Mutations at the interface between a nanobody and ribosomal protein bS6

A histidine on a β-strand of the target, bacterial small ribosomal subunit protein bS6, lay where the first and second complementarity-determining regions (CDRs) of the starting nanobody converged. Beside it, a helix presented both polar and aliphatic side chains. All structures and binding outcomes described here were computed, not measured.

Target sequence: MIRKYEACILIDPGLDHSELEEEINNILEILKSSGTNVVHHELWGRRTLMYPIKKKNEGYYYLFHFETTPDTLKKINDGLKHREKVLRTLILNIKEFPEFTKNGESESQ

Starting nanobody: EVQLQASGGGLVQAGGSLRLSCAASRSLSGMLWSGWYRQAPGKQRELVASILSSGTTTYPDSVKGRFAISRDNAENTVYLQMNSLKPEDTAVYYCNTADRRDGRFWGQGTQVTVSS

Backbone model:
């Protein structure tokens, strides 16, 4: 049973450019090593948190959209929980991936 | 604010190749993530390739093995090499980049048409 998932991952704000990239690579490896079809991934950037998570007041939000089985998802979630620099993981089973409409066009100023 | 200019689209026969370019108005070395999306009429925009500043690439199964993304930080340009093109690859192709803080910046699209 292939299911569609959206994962929103909160990453330690103390990471510099290369450290953040290494952590994103580690997350991608977890997804890819299970034969998961990574349909989309994007960095949402640095965000201030409403309350501290693991004593941090900020984090980098990273979004993944992927297709896999529920059994494989369990392995992915367990792998993500072992990442010290991953502060929070929220994975939702979704019916359809969201549309990326023209919200990326530049607005005249 | 980053301005992106995509180019290199056109008409090509099935089985052919095209190379798309996306020139950035400022240094890509500060951009963690770069990618190419495509959108065919009546379809959702989909990611076809991404590259991190380290050189790590990601492709969905639909184009894996046929498309190759690269970036040249010295030229501030991201490339998409498209090989073994099929009519279903016909779409407007868009590039974007993202940094750690502000997220994504999008370029204008370039039309790719693959005839049978």
């Amino acid at each position: 049973m292939i299911r569609k998932y959206e994962a929103c991952i909160l990453i330690d704000p103390g990471l510099d450019h290369s450290e953040l990239e290494e952590e994103i690579n580690n997350i991608l490896e977890i997804l890819k090593s299970s034969g998961t079809n990574v349909v989309h991934h994007e960095l949402w950037g640095r965000r201030t948190l409403m309350y501290p998570i693991k004593k941090k007041n900020e984090g980098y939000y990273y979004l993944f959209h992927f297709e896999t089985t529920p059994d494989t998802l369990k392995k992915i979630n367990d792998g993500l929980k072992h990442r010290e620099k991953v502060l929070r993981t929220l994975i939702l089973n979704i019916k359809e991936f969201p549309e990326f409409t023209k919200n990326g066009e530049s607005e005249s100023q | 604010e980053v301005q992106l200019q995509a180019s290199g689209g056109g008409l090509v026969q099935a089985g052919g190749s095209l190379r798309l370019s996306c020139a950035a108005s400022r240094s890509l070395s500060g951009m963690l993530w770069s990618g190419w999306y495509r959108q065919a009429p009546g379809k959702q925009r989909e990611l076809v390739a991404s590259i991190l500043s380290s050189g790590t690439t990601t492709y969905p199964d639909s184009v894996k093995g046929r498309f190759a993304i690269s970036r040249d930080n010295a030229e501030n340009t991201v490339y998409l090499q498209m090989n073994s093109l099929k009519p279903e690859d016909t779409a407007v192709y868009y590039c974007n980049t993202a940094d750690r803080r502000d997220g994504r910046f999008w370029g204008q699209g370039t039309q790719v048409t693959v005839s049978s």

Numbering runs sequentially along each chain and follows no antibody scheme. The histidine, target H41, was met by binder W33, S50 and T58, while binder L32 and L52 rested against target E21 and I24 on the helix. Each mutant of the nanobody was compared with its parent, the best design at that point.

(1) S54->G + G55->S, applied to CDR2, yielded a predicted looser binder. Binder S54 had packed against target E21 and hydrogen-bonded to it through side chain and backbone, whereas G55 only grazed it. The mutant could not be placed reliably, and this comparison did not separate the mutations. The parent was retained.

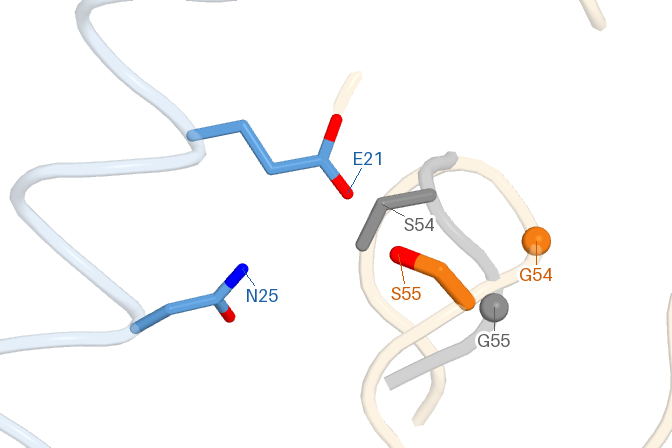
S54->G + G55->S laid onto the parent's pose near target E21 and N25, with old side chains gray, new ones orange and target residues blue. Each close-up shows one of several predicted models, with close polar atoms joined by dashes; a bond that most other predictions lack is treated as absent in the text.

(2) R104->K in CDR3 was predicted to give a better binder than the parent. Lysine preserved the packing and salt bridge with target E42, which also gained packing from binder W33 and a hydrogen bond from binder Y37. Binder L52 reached target H41, although hydrogen bonds to target H40, H41 and the F97 backbone disappeared. The smaller cationic group may have let its neighbours settle around the glutamate. K104 was carried forward.

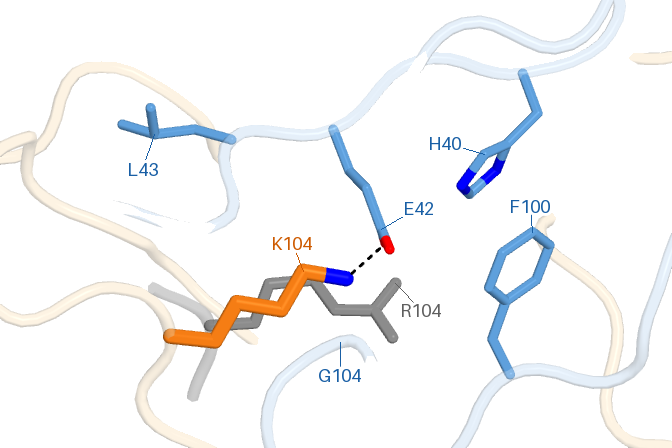
R104->K with target H40, E42, L43, F100 and G104.

(3) When D102->G was evaluated, modelled binding was far weaker than the parent's. This CDR3 aspartate had made no persistent contact with the target, and the mutant had no dependable pose, so contacts did not explain the loss. An effect on loop conformation was possible. The mutant was set aside.

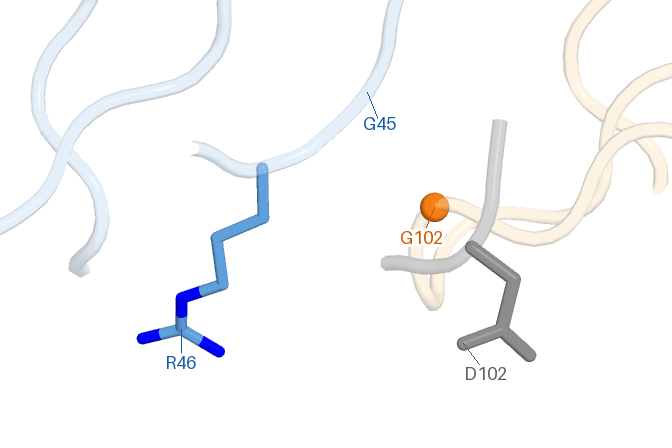
D102->G laid onto the parent's pose near target G45 and R46.

(4) With R100->I, the target was expected to be held more weakly. The CDR3 arginine had lain against target D16, H17, L20 and Y60, with hydrogen bonds to Y60 and the backbones of L15 and R46. Isoleucine packed against target L20, L43 and Y60 in a shifted pose. Binder R101 no longer sat near the like charge of target R46, but in this loop that relief apparently did not repay the lost bonds. The parent stood.

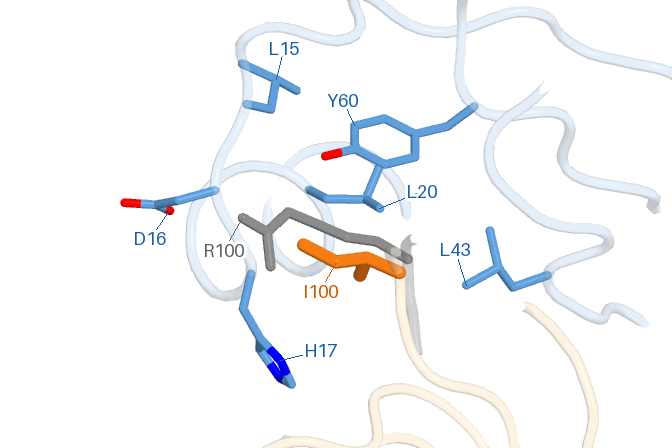
R100->I with target L15, D16, H17, L20, L43 and Y60.

(5) The model suggested that S53->H left affinity far lower than before. The CDR2 serine had hydrogen-bonded to target H17 and E21, and no trustworthy pose emerged for its replacement. An imidazole ring was probably too bulky for a place where a small hydroxyl met the helix. Serine was kept.

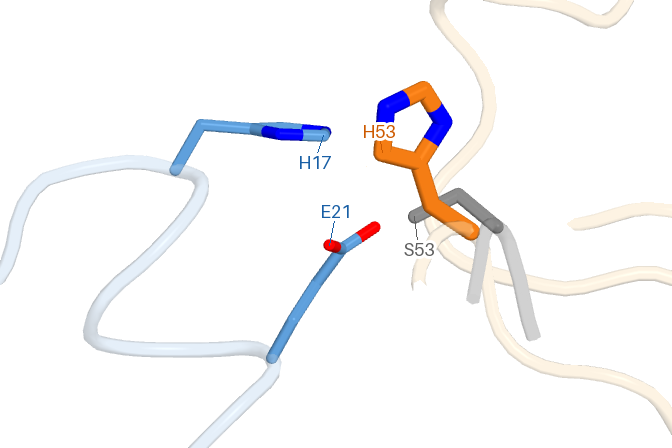
S53->H with target H17 and E21.

(6) L52->D yielded a far looser binder in the prediction and was discarded. The CDR2 leucine had packed against target E21 and H41. The mutant's placement was uncertain, but aspartate would both remove nonpolar surface and bring a negative charge near the glutamate.

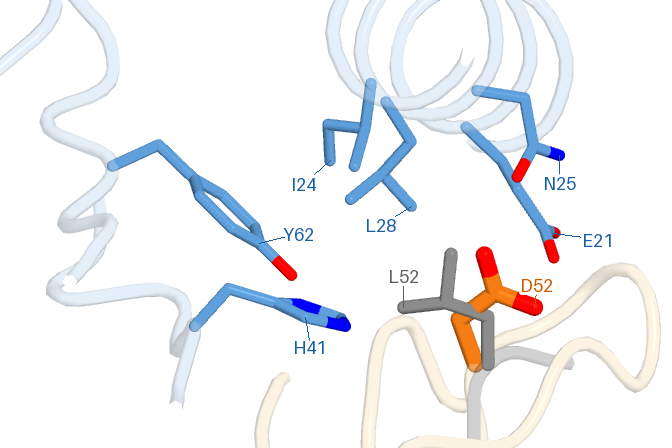
L52->D laid onto the parent's pose among target E21, I24, N25, L28, H41 and Y62.

(7) G30->Y + R100->Q was computed to give a much poorer binder. Binder G30 in CDR1 had only brushed target H17, while R100 had engaged that residue and its surroundings extensively. Crowding by tyrosine or loss of the arginine's bonds could have contributed, but the mutant had no reliable pose and neither mutation was tested alone. Neither was kept.

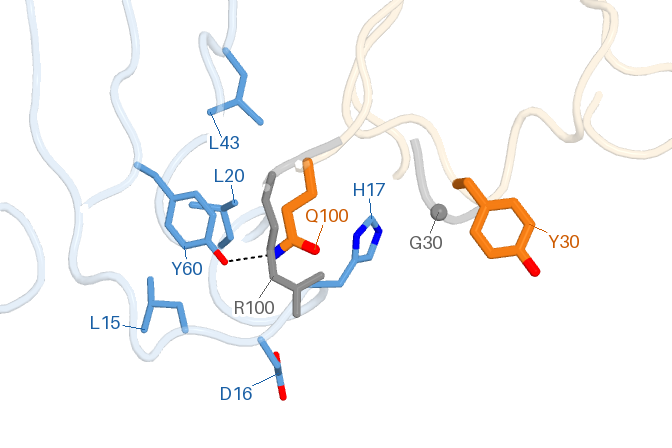
G30->Y + R100->Q with target L15, D16, H17, L20, L43 and Y60.

(8) On evaluation, R100->I + D102->G was predicted to bind far more strongly than the parent. Isoleucine exchanged the arginine's polar network for packing on target H17 and L20, and glycine lightly touched target L43 and W44. Hydrogen bonds returned from binder Y37, S50 and T57 to target H40, H41 and K32, respectively. Binder L32 lost its packing on target H17 and L20, as did binder W33 on target E42. Since each mutation alone had been unfavorable, the gain belonged to the pair. Perhaps glycine's flexibility let CDR3 seat the isoleucine without straining the remaining interface. This mutant became the parent.

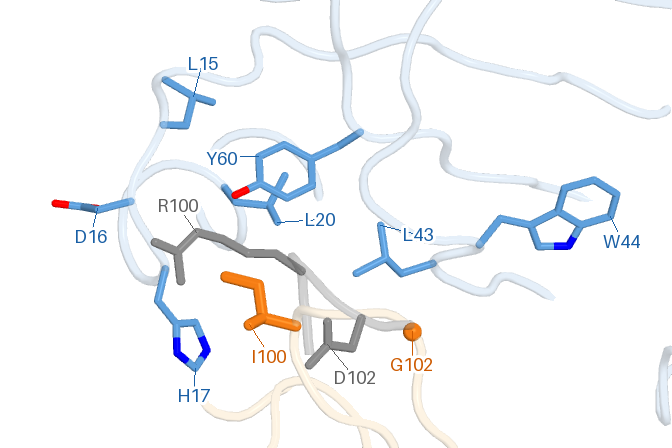
R100->I + D102->G with target L15, D16, H17, L20, L43, W44 and Y60.

(9) Were L32->A adopted, the predicted hold on the target would be much weaker. This CDR1 leucine had bridged target E21 and I24 on the helix and L43 on the strand. The mutant could not be positioned with confidence, and a methyl group was presumably too short to span that gap. Leucine stayed.

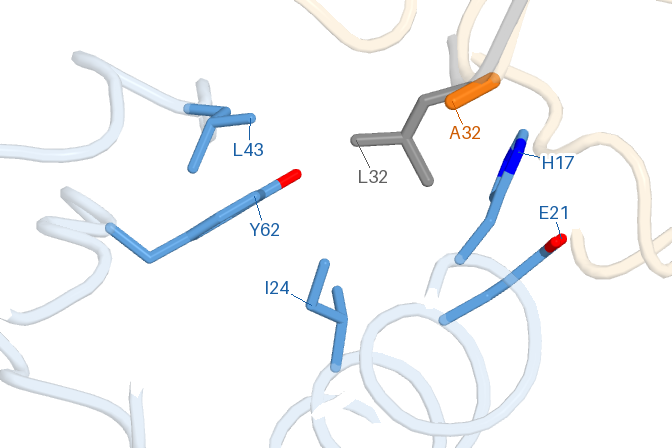
L32->A laid onto the parent's pose among target H17, E21, I24, L43 and Y62.

(10) According to the model, S53->Y + Y59->Q lowered affinity sharply. In CDR2, S53 had hydrogen-bonded to target E21, whereas Y59 scarcely reached target V38. No dependable pose was found. The result resembled that of S53->H and again suggested intolerance of a ring there, although Y59->Q may have contributed. The parent was unchanged.

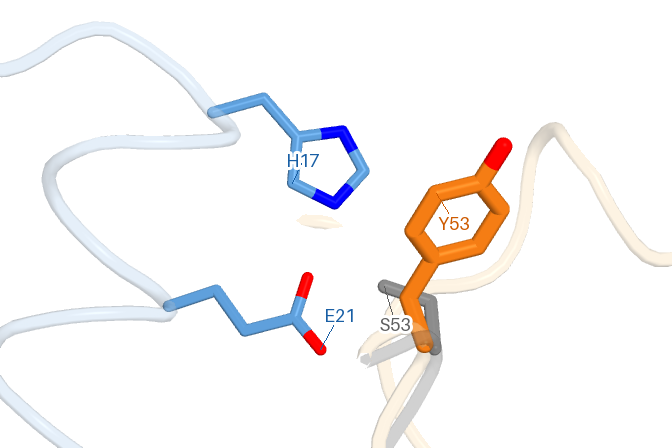
S53->Y laid onto the parent's pose beside target H17 and E21.

(11) T58->A yielded a much looser modelled binder and was dropped. The CDR2 threonine had rested on target V38 and H41. Trimming its branched side chain probably removed useful packing against the strand, though the mutant's structure was too uncertain to confirm this.

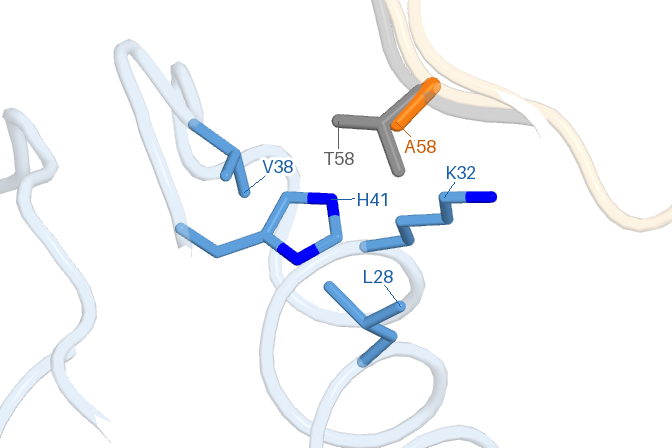
T58->A laid onto the parent's pose near target L28, K32, V38 and H41.

(12) S50->T in CDR2 gave what was predicted to be a far poorer binder. Threonine kept the hydrogen bond to target H41 and added packing against it. However, binder W33 lost its hydrogen bond to that histidine's backbone, and binder T58 no longer packed against the residue. The extra methyl group seemed to gain its contact at its neighbours' expense. Serine was retained.

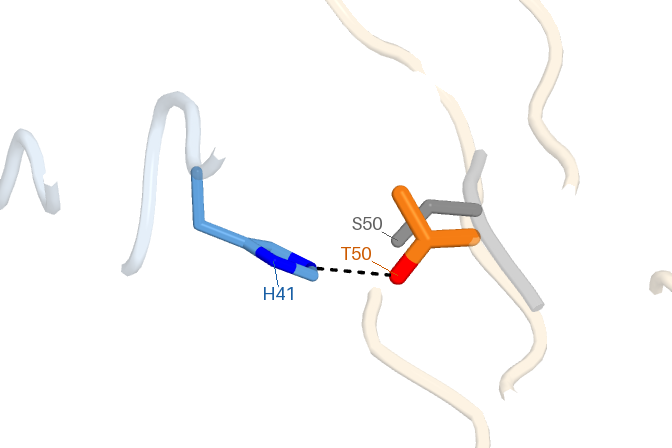
S50->T beside target H41.

(13) Evaluated alone, S54->G bound more strongly than the parent in the model. Glycine gave up the serine's side-chain contacts with target E21 but preserved the backbone hydrogen bond. Binder S53 regained a hydrogen bond to target H17, while binder W33 lost packing on target H41. Glycine may have eased the CDR2 turn against the helix. The loss in mutant 1 could therefore have reflected G55->S or the different parent. G54 was carried forward.

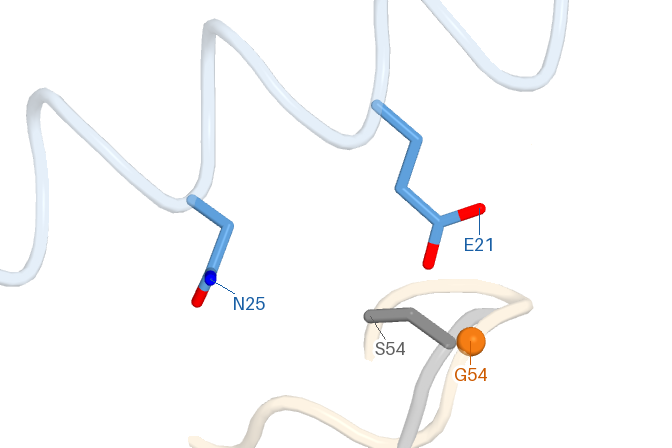
S54->G with target E21 and N25.

(14) With L32->A introduced into this new parent, the target was expected to be held far more weakly. Leucine had by now covered target H17 as well as E21, I24 and L43, and alanine again gave no reliable pose. The altered CDR2 evidently did not compensate, and the mutant was discarded.

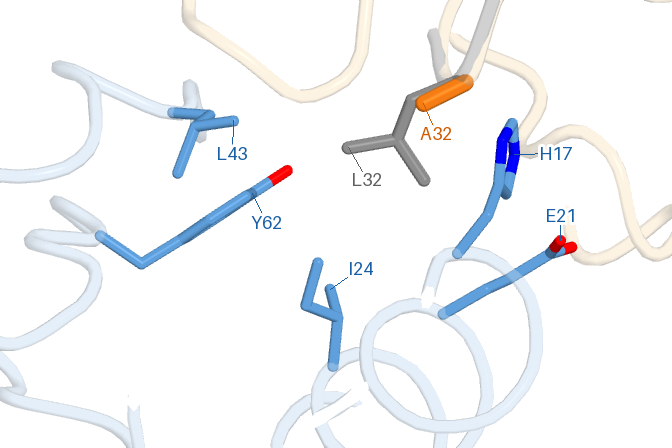
L32->A laid onto the G54 parent's pose among target H17, E21, I24, L43 and Y62.

(15) The model indicated that L32->A + T58->N left affinity much lower than before. Binder L32 had bridged helix and strand, and T58 had packed against target K32, V38 and H41. The mutant's placement was unresolved. Because L32->A alone caused a large loss, little could be inferred about asparagine. Neither mutation was adopted.

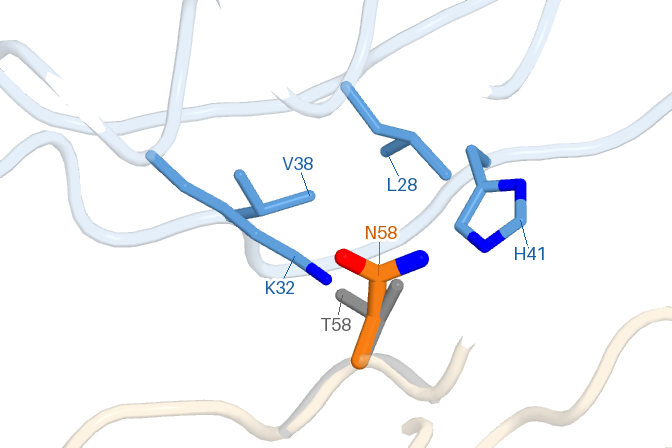
T58->N laid onto the parent's pose near target L28, K32, V38 and H41.

(16) R101->N yielded a binder predicted to be about equivalent to the parent. The CDR3 arginine had skimmed target L43 and G45, and asparagine touched these and target W44 just as lightly. Binder W33 recovered packing on target H41 without a clear benefit. The positive charge appeared dispensable, but the parent was kept.

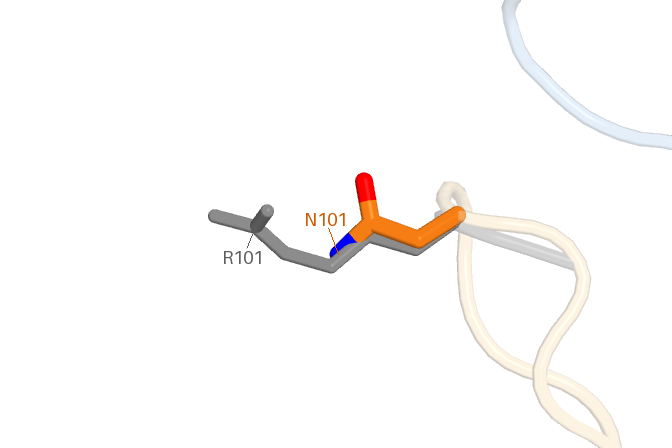
R101->N, with no target residue near enough to be drawn.

(17) L32->T was computed to make a far poorer binder than the parent. Threonine still packed against target E21 but lost target H17, I24 and L43. Binder L52 also lost its packing on target E21, and binder S53 its hydrogen bond to target H17. Added contacts between binder W33 and target H41 did not compensate. As with alanine, the shorter side chain apparently lacked leucine's hydrophobic reach, and it was not adopted.

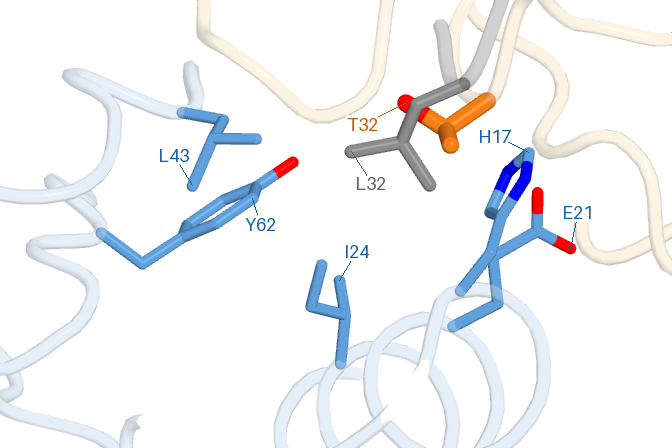
L32->T with target H17, E21, I24, L43 and Y62.

The best design was mutant 13, which carried S54->G + R100->I + D102->G + R104->K. Its interface was modelled with confidence, and it was predicted to bind far better than the starting nanobody.

Final sequence: EVQLQASGGGLVQAGGSLRLSCAASRSLSGMLWSGWYRQAPGKQRELVASILSGGTTTYPDSVKGRFAISRDNAENTVYLQMNSLKPEDTAVYYCNTADIRGGKFWGQGTQVTVSS

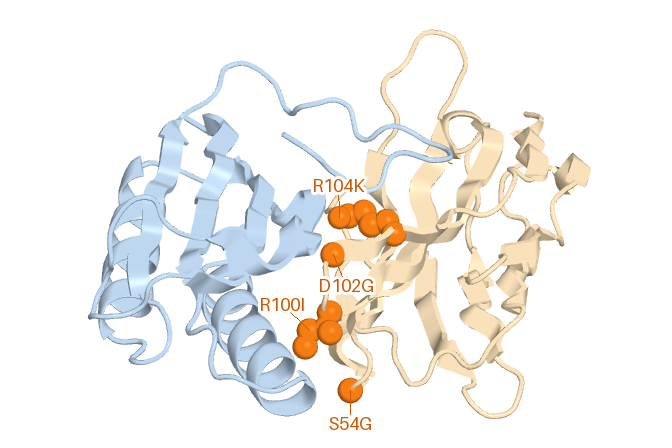
The whole final complex, with the target pale blue, the binder pale orange and side chains that differ from the start as orange spheres.

Overall, the predictions favored a binder that engaged helix and strand together. At the helix, they favored leucines at binder positions 32 and 52, a small hydroxyl at 53 for target H17 and E21, and glycine at 54 with G55 left intact. Along the strand, they favored serine at 50 and threonine at 58 around target H41, and lysine at 104 opposite target E42. Binder W33 and Y37 supplied hydrogen bonds there but were never varied. In CDR3, isoleucine at 100 against target H17 and L20 was favored only together with glycine at 102. The changes to avoid were either half of that pair alone, shorter side chains at 32 or 58, an acid at 52, a ring at 53, and even an added methyl group at 50.